The target was a MoaD/ThiS family protein from Photobacterium, possibly a single domain of it.

Target sequence: MNTEINVVINVPKALGESVEISLNKPSSILEVINNNLEKSIIDKIIYDNEFSRFALIYLNGERVKNSDSLVFTSKNDIDIIIPMAGG

Starting binder, an 81-residue minibinder: SEEEEKKKIIKEILEYIEELIDEGKSLSKILDAFDASKAFYDKLGNEEAVDIAKKFKEKFEENGTKDLKVALEEVKKEFLQ

Co-folded model of the target and the binder:
């Protein structure tokens, strides 16, 4: 393998377990999420190829609002927080 | 009663915040989660939701209190009795 892009994807514990993957090329956060998370989780955070306004997405500790942001460094932490909806 | 329903809703959000703290989320992520939950608080009154988040931050920043769990417990005491 000639890629060294490692990613940990942390999802809300109620929805599933964290996923650890390796990428063979730089990818957008959107691609990483769509290719590696369960559809039930994806449906809560992605609408029309954009992040839901109720999803909090962090890449290496920094808030990301753009689903086109690239994952390209050797070690990455994607943290996904979905605050409770009212009800 | 309406007051009991408000406390139930407050309890649910504070339990969610406690899970975030237990998962090791930073203060900034916790505050973001409070802020993103304001629609959840629309049934309670937006001012109460803002007060809870402000109180949590104040308790964390108080002299000698740099522990997210301690701050959360003090907020629980104030709003859930």
């Amino acid at each position: 393998m000639n890629t060294e892009i490692n990613v940990v994807i942390n999802v809300p514990k109620a929805l599933g377990e964290s996923v650890e993957i390796s990428l063979n090329k730089p990818s957008s956060i959107l691609e990483v999420i769509n290719n590696n998370l369960e559809k039930s989780i994806i449906d809560k955070i992605i609408y029309d190829n954009e992040f839901s306004r109720f999803a909090l997405i962090y890449l290496n500790g920094e808030r990301v609002k753009n689903s086109d942001s690239l994952v390209f460094t050797s070690k990455n932490d994607i943290d996904i927080i979905i605050p409770m909806a009212g009800g | 009663s309406e007051e009991e329903e408000k406390k139930k809703i407050i309890k649910e959000i504070l339990e969610y915040i406690e899970e975030l703290i237990d998962e090791g989320k930073s203060l900034s992520k916790i505050l973001d989660a409070f802020d993103a939950s304001k629609a959840f608080y629309d049934k309670l009154g937006n001012e109460e939701a803002v007060d809870i988040a402000k109180k949590f931050k104040e308790k964390f920043e108080e002299n000698g209190t740099k522990d997210l769990k301690v701050a959360l417990e003090e907020v629980k005491k104030e709003f859930l009795q």

The target's site combined hydrophobic residues (Phe54, Leu56, Tyr58 and Ile81 through Met84) with the charged Lys13, Arg53 and Asp79. All structures and binding effects were computed, not measured, and may be mistaken. Each design was built on and compared with the best so far, called the reference. Residues belong to the binder unless assigned to the target.

## Design 1

The substitution p.Tyr16Trp was predicted to be strongly stabilizing for binding. In helix 1, tyrosine had hydrogen-bonded to the backbone of target Ile82 and contacted target Pro83 and Met84. Tryptophan packed against target Ile82 and Pro83, its larger ring perhaps covering this nonpolar stretch better. This design became the reference.

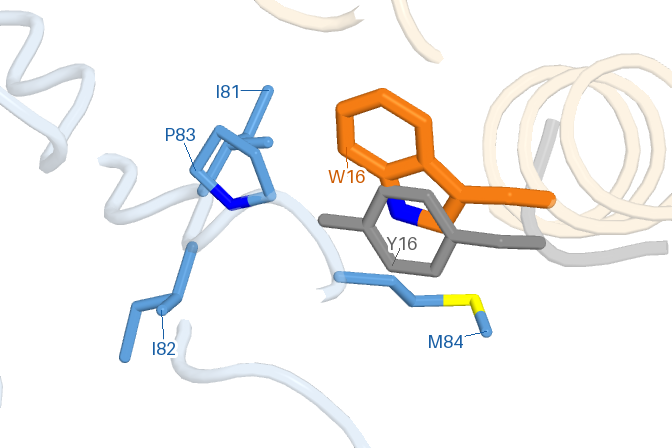
p.Tyr16Trp beside target Ile81 through Met84, with the old side chain gray, the new one orange and target residues blue. Only one of the repeated predictions is pictured each time, with dashes for its possible hydrogen bonds; the text follows the consensus of the predictions, so the two can differ.

## Design 2

p.Lys7Arg/p.Trp16Tyr made predicted binding much weaker. Tyrosine regained the backbone hydrogen bond to target Ile82, while position 7 remained off the interface. Together with design 1, this suggested that the larger ring mattered more than that bond.

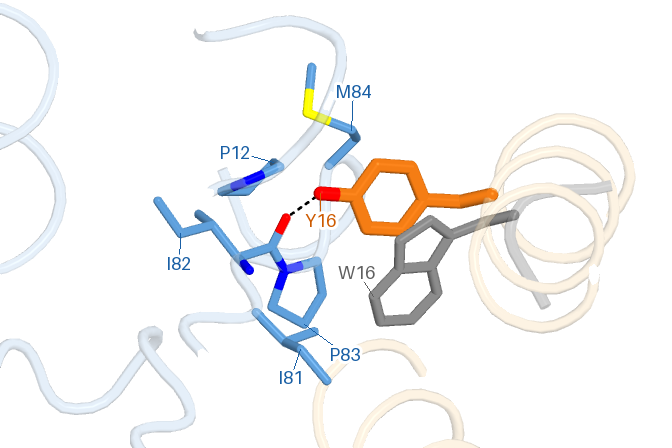
p.Trp16Tyr beside target Pro12 and Ile81 through Met84.

## Design 3

With p.Ala36Leu/p.Ala39Glu, the binder was expected to bind about as before. In helix 2, Leu36 extended alanine's marginal contact into packing against target Phe54, Ala55, Leu56 and Pro83. Glu39 gained target Phe54 and a salt bridge to target Arg53. Lys43 also approached that arginine, and repulsion may have offset the gains. Neither substitution was retained.

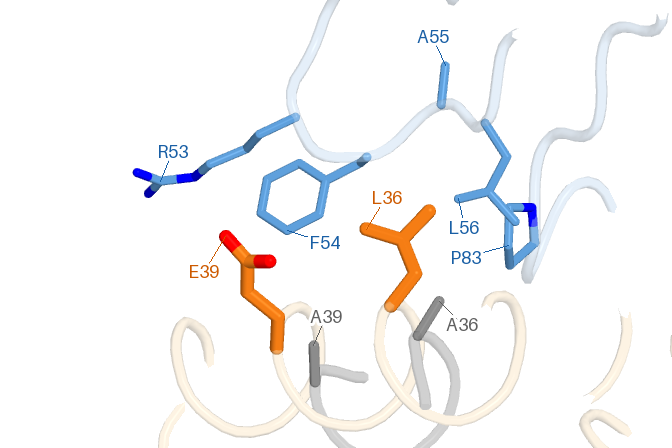
p.Ala36Leu/p.Ala39Glu beside target Arg53 through Leu56 and Pro83.

## Design 4

p.Lys29Met/p.Ala39Glu/p.Lys43Phe was stabilizing for modelled binding. Met29 gave up lysine's salt bridge to target Asp79 and lay against target Tyr58, Gly61 and Ile81. Glu39 again paired with target Arg53, and both it and Phe43 gained contact with target Phe54. Replacing a positive charge near the arginine with an aromatic ring plausibly helped, although no substitution was isolated. All three entered the reference.

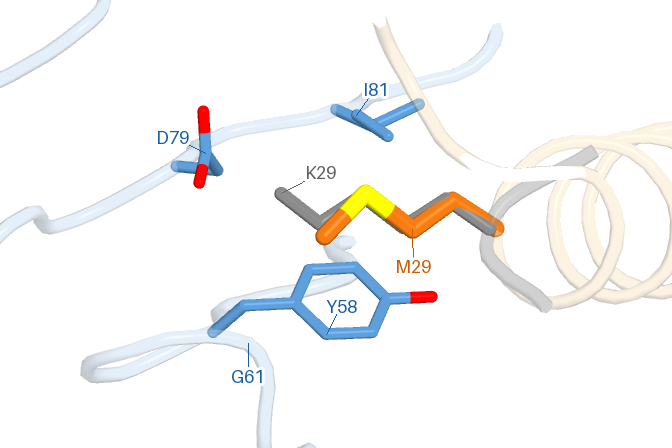
p.Lys29Met beside target Tyr58, Gly61, Asp79 and Ile81.

## Design 5

p.Lys25Arg weakened predicted binding. This loop residue kept its salt bridge to target Asp79 and its packing against target Ile81, and added a hydrogen bond to the backbone of target Ile80. The contacts did not explain the decline, and lysine stayed.

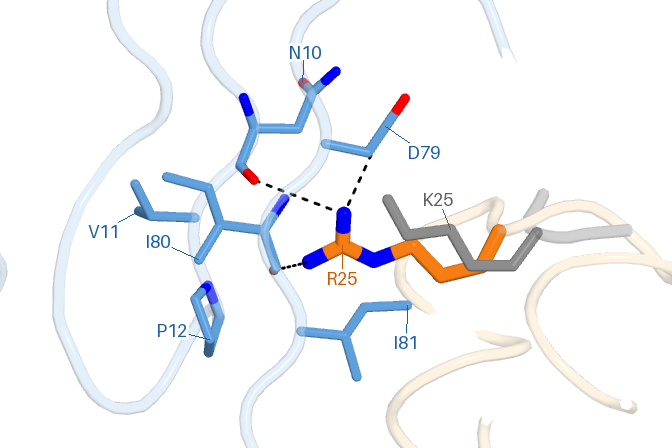
p.Lys25Arg beside target Asn10 through Pro12 and Asp79 through Ile81.

## Design 6

With p.Trp16Tyr/p.Ala36Leu/p.Glu73Ser, the binder was expected to bind less avidly. Tyr16 matched tryptophan's contacts and added target Gly86, Leu36 reached target Phe54 and Ala55, and position 73 made no contact. However, Lys25 left target Ile81 and Phe40 left target Pro83. The decline fitted the earlier preference for tryptophan.

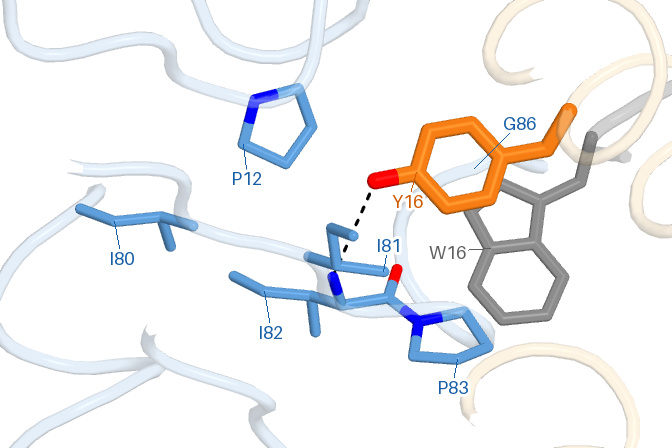
p.Trp16Tyr beside target Pro12, Ile80 through Pro83 and Gly86.

## Design 7

p.Glu23Tyr/p.Asp32Phe/p.Glu39Asp was computed to be strongly destabilizing, and the binder could not be placed reliably. Previously, Glu23 had grazed target Lys13, Asp32 had hydrogen-bonded to target Tyr58 beside target Leu56, and Glu39 had paired with target Arg53. Phenylalanine could not supply that hydrogen bond and may have crowded the interface, but the cause remained unresolved.

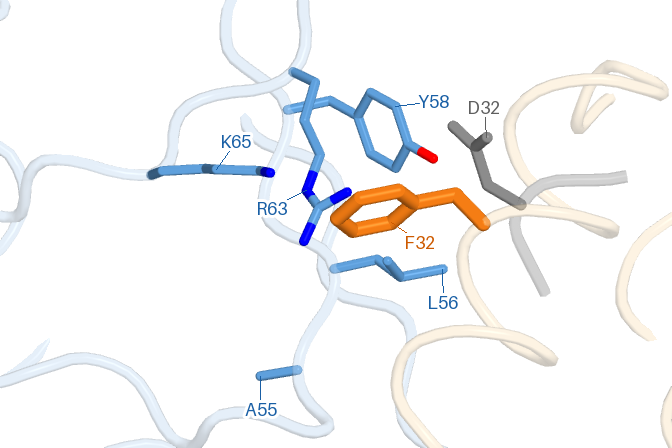
p.Asp32Phe laid onto the earlier pose, beside target Leu56, Tyr58 and Arg63.

## Design 8

p.Ala36Leu/p.Asp67Pro made predicted binding stronger. Alanine had reached target Leu56 and Pro83; leucine also engaged target Phe54, Ile81 and Ile82. Elsewhere, Glu23 hydrogen-bonded to the backbone of target Lys13, and Tyr41 met target Met84. Leucine probably filled hydrophobic space, but it had brought no net gain in designs 3 and 6, and Pro67, off the interface, may have helped by stiffening its loop. Both were carried forward.

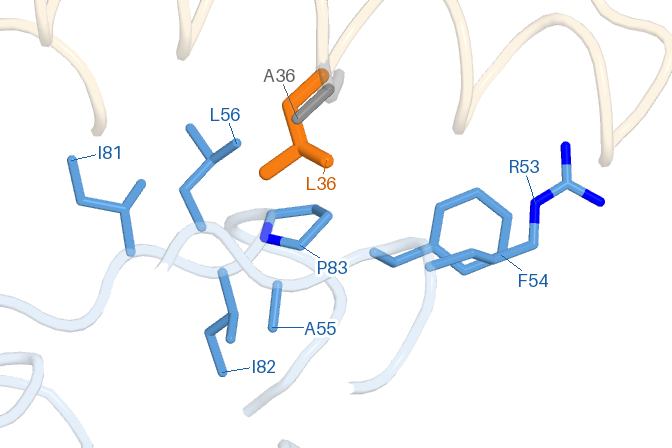
p.Ala36Leu beside target Phe54, Leu56 and Ile81 through Pro83.

## Design 9

With p.Leu20Ala/p.Phe43Leu, the binder was expected to bind far less avidly. Ala20 lost leucine's contact with target Ile81, while Leu43 still touched target Phe54. Trp16 and Leu36 both lost target Ile82, suggesting that the smaller side chains had disturbed neighboring packing.

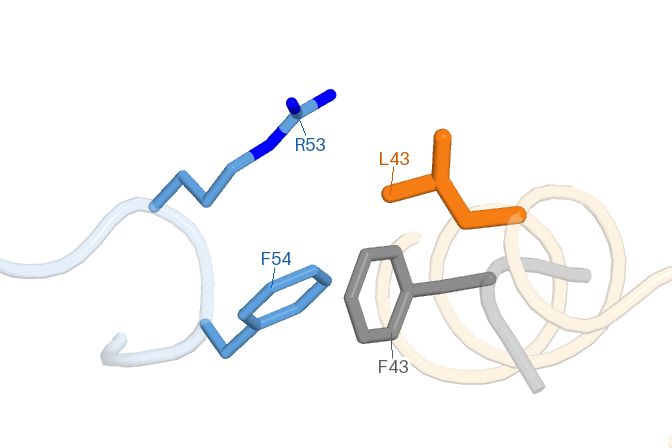
p.Phe43Leu beside target Arg53 and Phe54.

## Design 10

p.Phe43Glu/p.Thr65Gly was destabilizing for modelled binding. Glu43 lost the contact with target Phe54, consistent with a charged group suiting that ring poorly. Position 65 touched the target in neither form, although glycine may have loosened its loop.

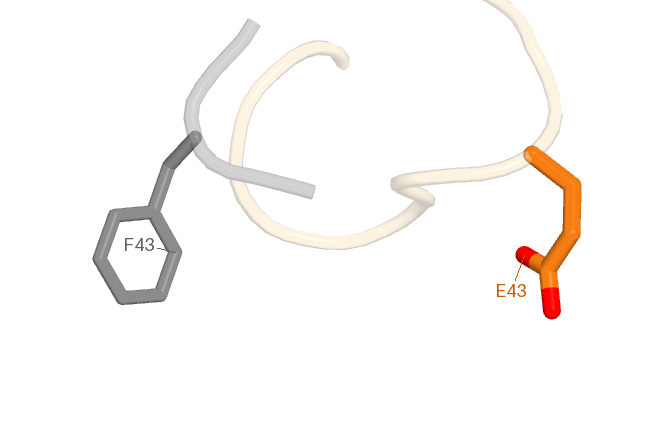
p.Phe43Glu, with the old binder laid onto the new pose and no target residue close enough to draw.

## Design 11

p.Ser28Lys/p.Glu39Asp/p.Asn63His made little difference to predicted binding and was not retained. Glu39 had only grazed target Arg53 and Phe54 in this reference, so shortening it probably cost little. Lys28 brushed target Arg63, and the binder's position 63 stayed clear of the target.

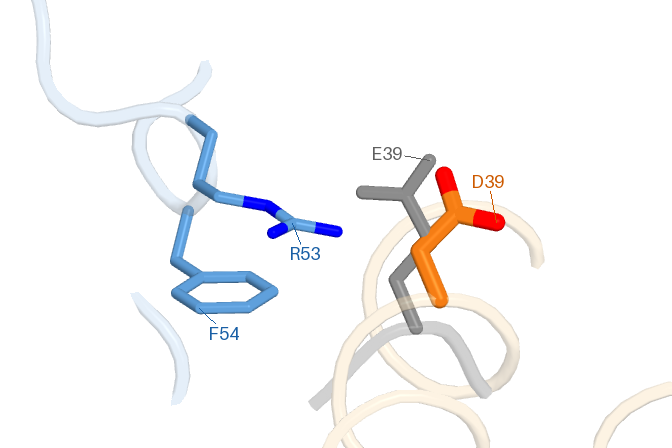
p.Glu39Asp beside target Arg53 and Phe54.

## Design 12

With p.Leu20Met/p.Glu23Lys/p.Glu39Leu, the binder was expected to bind much less avidly. Met20 kept target Ile81, and Leu39 packed against target Phe54. Position 23 moved its hydrogen bond from the backbone of target Lys13 to that of target Val11, while Trp16 lost target Ile81 and Ile82. Altered packing and charge reversal near a lysine were both plausible causes.

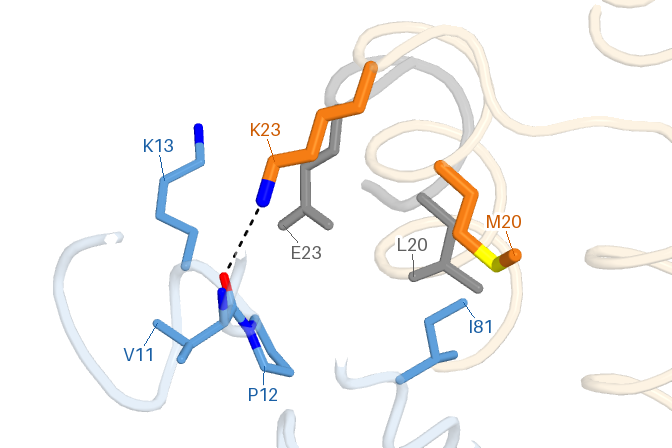
p.Glu23Lys/p.Leu20Met beside target Val11 through Lys13 and Ile81.

## Design 13

p.Glu12Asn/p.Val70Glu was roughly neutral for modelled binding and was not adopted. Asn12 rested against target Met84, which glutamate had only brushed, and position 70 remained off the interface. The added contact apparently contributed little.

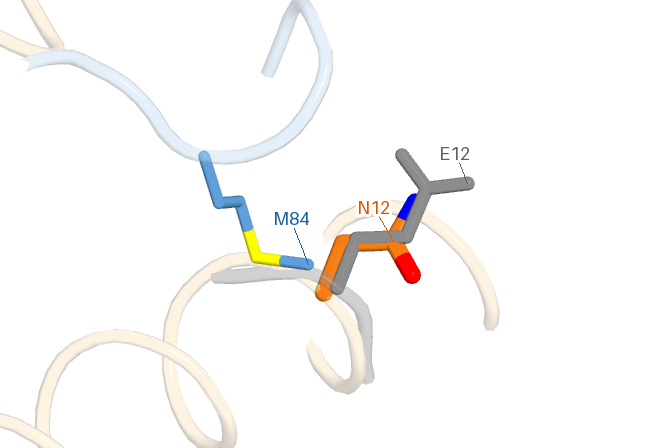
p.Glu12Asn beside target Met84.

## Design 14

p.Leu20Pro/p.Leu36Ile made predicted binding weaker. Pro20 scarcely reached target Ile81 and may have distorted helix 1, while Ile36, branched closer to the backbone, lost target Ile81 and Ile82. As in both earlier designs replacing Leu20, Trp16 lost its hydrogen bond and packing with target Ile82, suggesting that Leu20 helped position it.

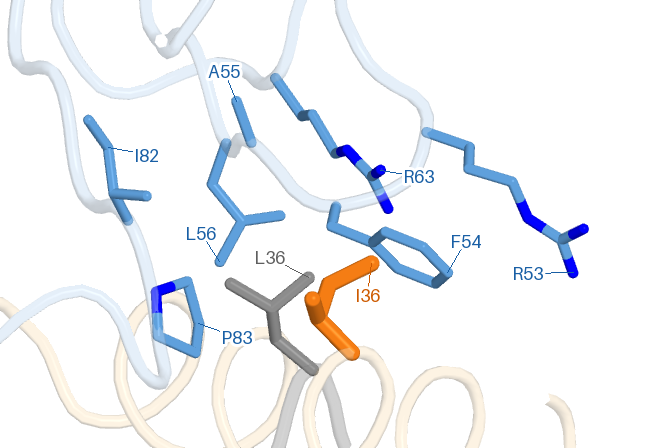
p.Leu36Ile beside target Phe54, Leu56, Ile82 and Pro83.

## Design 15

With p.Met29Ser/p.Asp32Glu, the binder was expected to bind far less avidly, and no reliable arrangement emerged. Met29 had lain against target Tyr58 and Asp79, and Asp32 had hydrogen-bonded to the same tyrosine. Shortening one side chain and lengthening the other may have undone both interactions.

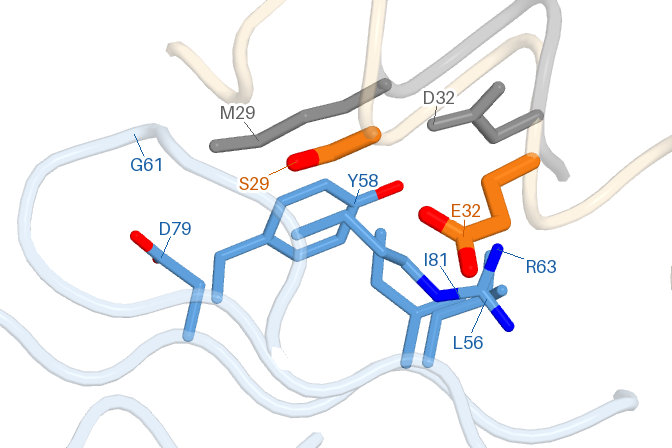
p.Met29Ser/p.Asp32Glu laid onto the earlier pose, beside target Leu56, Tyr58, Asp79 and Ile81.

## Design 16

p.Glu12Asn alone was essentially neutral for modelled binding and was not kept. Glutamate's slight contact with target Met84 disappeared, and asparagine did not repeat the packing seen in design 13. Position 12 therefore appeared peripheral.

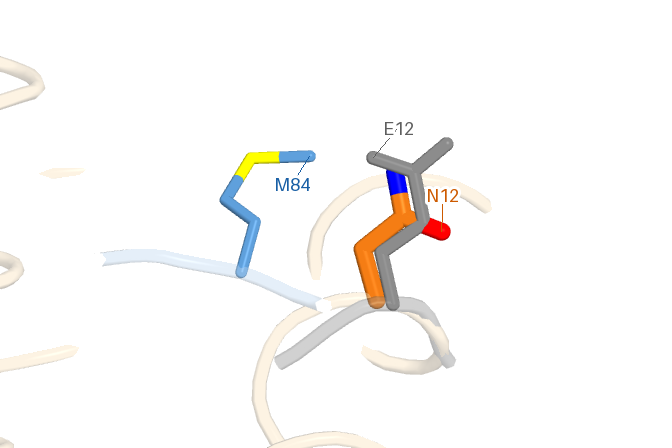
p.Glu12Asn near target Met84.

## Design 17

p.Met29Ser/p.Phe43Trp made predicted binding much weaker. Ser29 lost target Asp79 and only grazed target Tyr58, whereas Trp43 kept target Phe54. Leu36 and Phe40 also lost contacts. Both designs containing Ser29 fared very poorly, pointing to a need for a longer side chain, although serine was never tested alone.

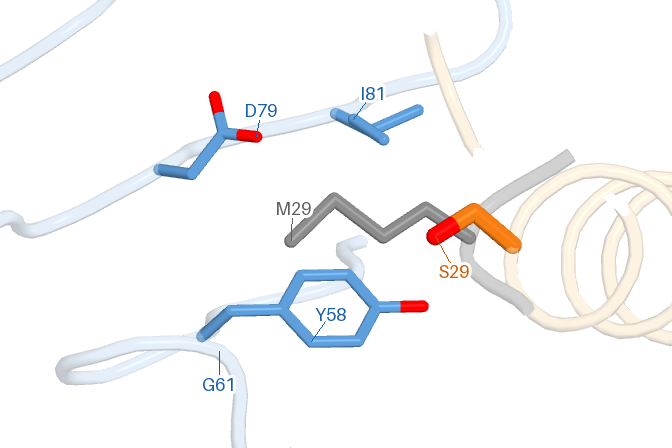
p.Met29Ser beside target Tyr58, Gly61, Asp79 and Ile81.

## Design 18

With p.Lys25Glu/p.Tyr41Glu, the binder was expected to bind far less avidly, and its placement became uncertain. Lys25 had paired with target Asp79 and contacted target Ile81, while Tyr41 had rested against target Met84. Glu25 would probably repel the aspartate, and Glu41 would replace aromatic packing with charge.

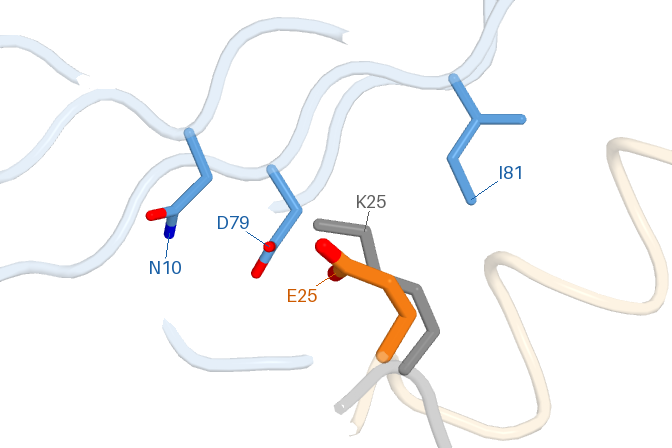
p.Lys25Glu laid onto the earlier pose, beside target Asn10, Asp79 and Ile81.

## Design 19

p.Glu12Ile/p.Phe40Trp was about neutral for modelled binding and was not retained. Ile12 made fuller contact with target Met84, and Trp40 met target Phe54 and Pro83 just as phenylalanine had. Extra hydrophobic surface here brought no evident benefit.

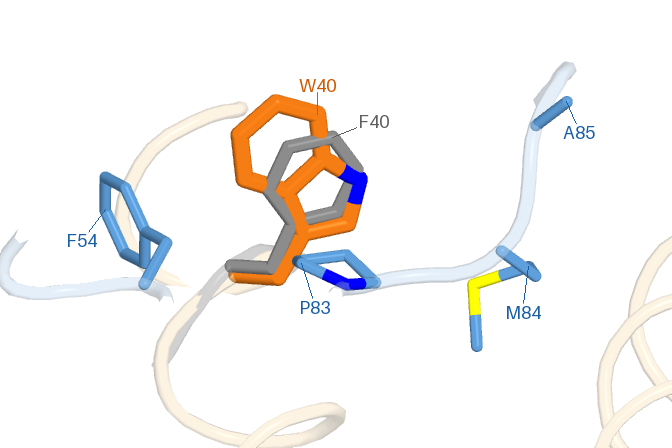
p.Phe40Trp beside target Phe54 and Pro83 through Ala85.

## Final design and target preferences

Design 8 was the best overall, with a confidently modelled interface and far stronger predicted binding than the start. It carried p.Tyr16Trp/p.Lys29Met/p.Ala36Leu/p.Ala39Glu/p.Lys43Phe/p.Asp67Pro.

Final sequence: SEEEEKKKIIKEILEWIEELIDEGKSLSMILDAFDLSKEFYDFLGNEEAVDIAKKFKEKFEENGTKPLKVALEEVKKEFLQ

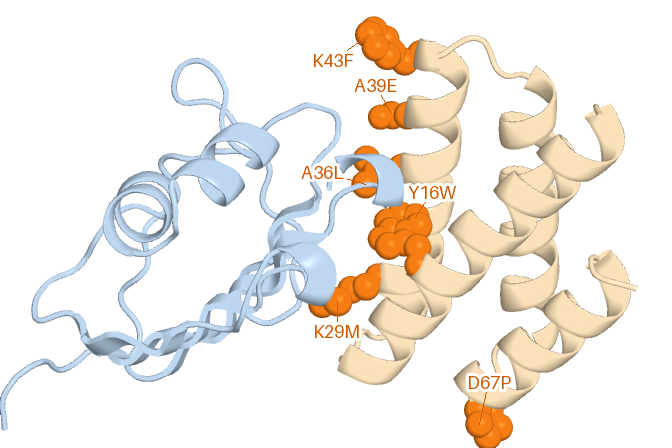
The final complex, with the target pale blue, the binder pale orange and side chains differing from the start as orange spheres.

The predictions favored broad hydrophobic coverage, most clearly tryptophan over tyrosine at position 16, against target Ile81 through Met84. Mostly on evidence from combined substitutions, they also favored Leu20 against target Ile81, the long Met29 against target Tyr58, Leu36 between target Phe54, Leu56 and Pro83, and Phe43 against target Phe54. Aromatic residues at 40 and 41 completed this surface. The favored polar partners were Lys25 for target Asp79, Asp32 for target Tyr58 and Glu23 for the backbone of target Lys13, while positions 12 and 39 appeared more tolerant.

The predictions disfavored arginine at 25 and, in combination with other substitutions, replacing Leu20 or Asp32, shortening Met29, reversing the charge at 23 or 25, and placing glutamate at 41 or 43.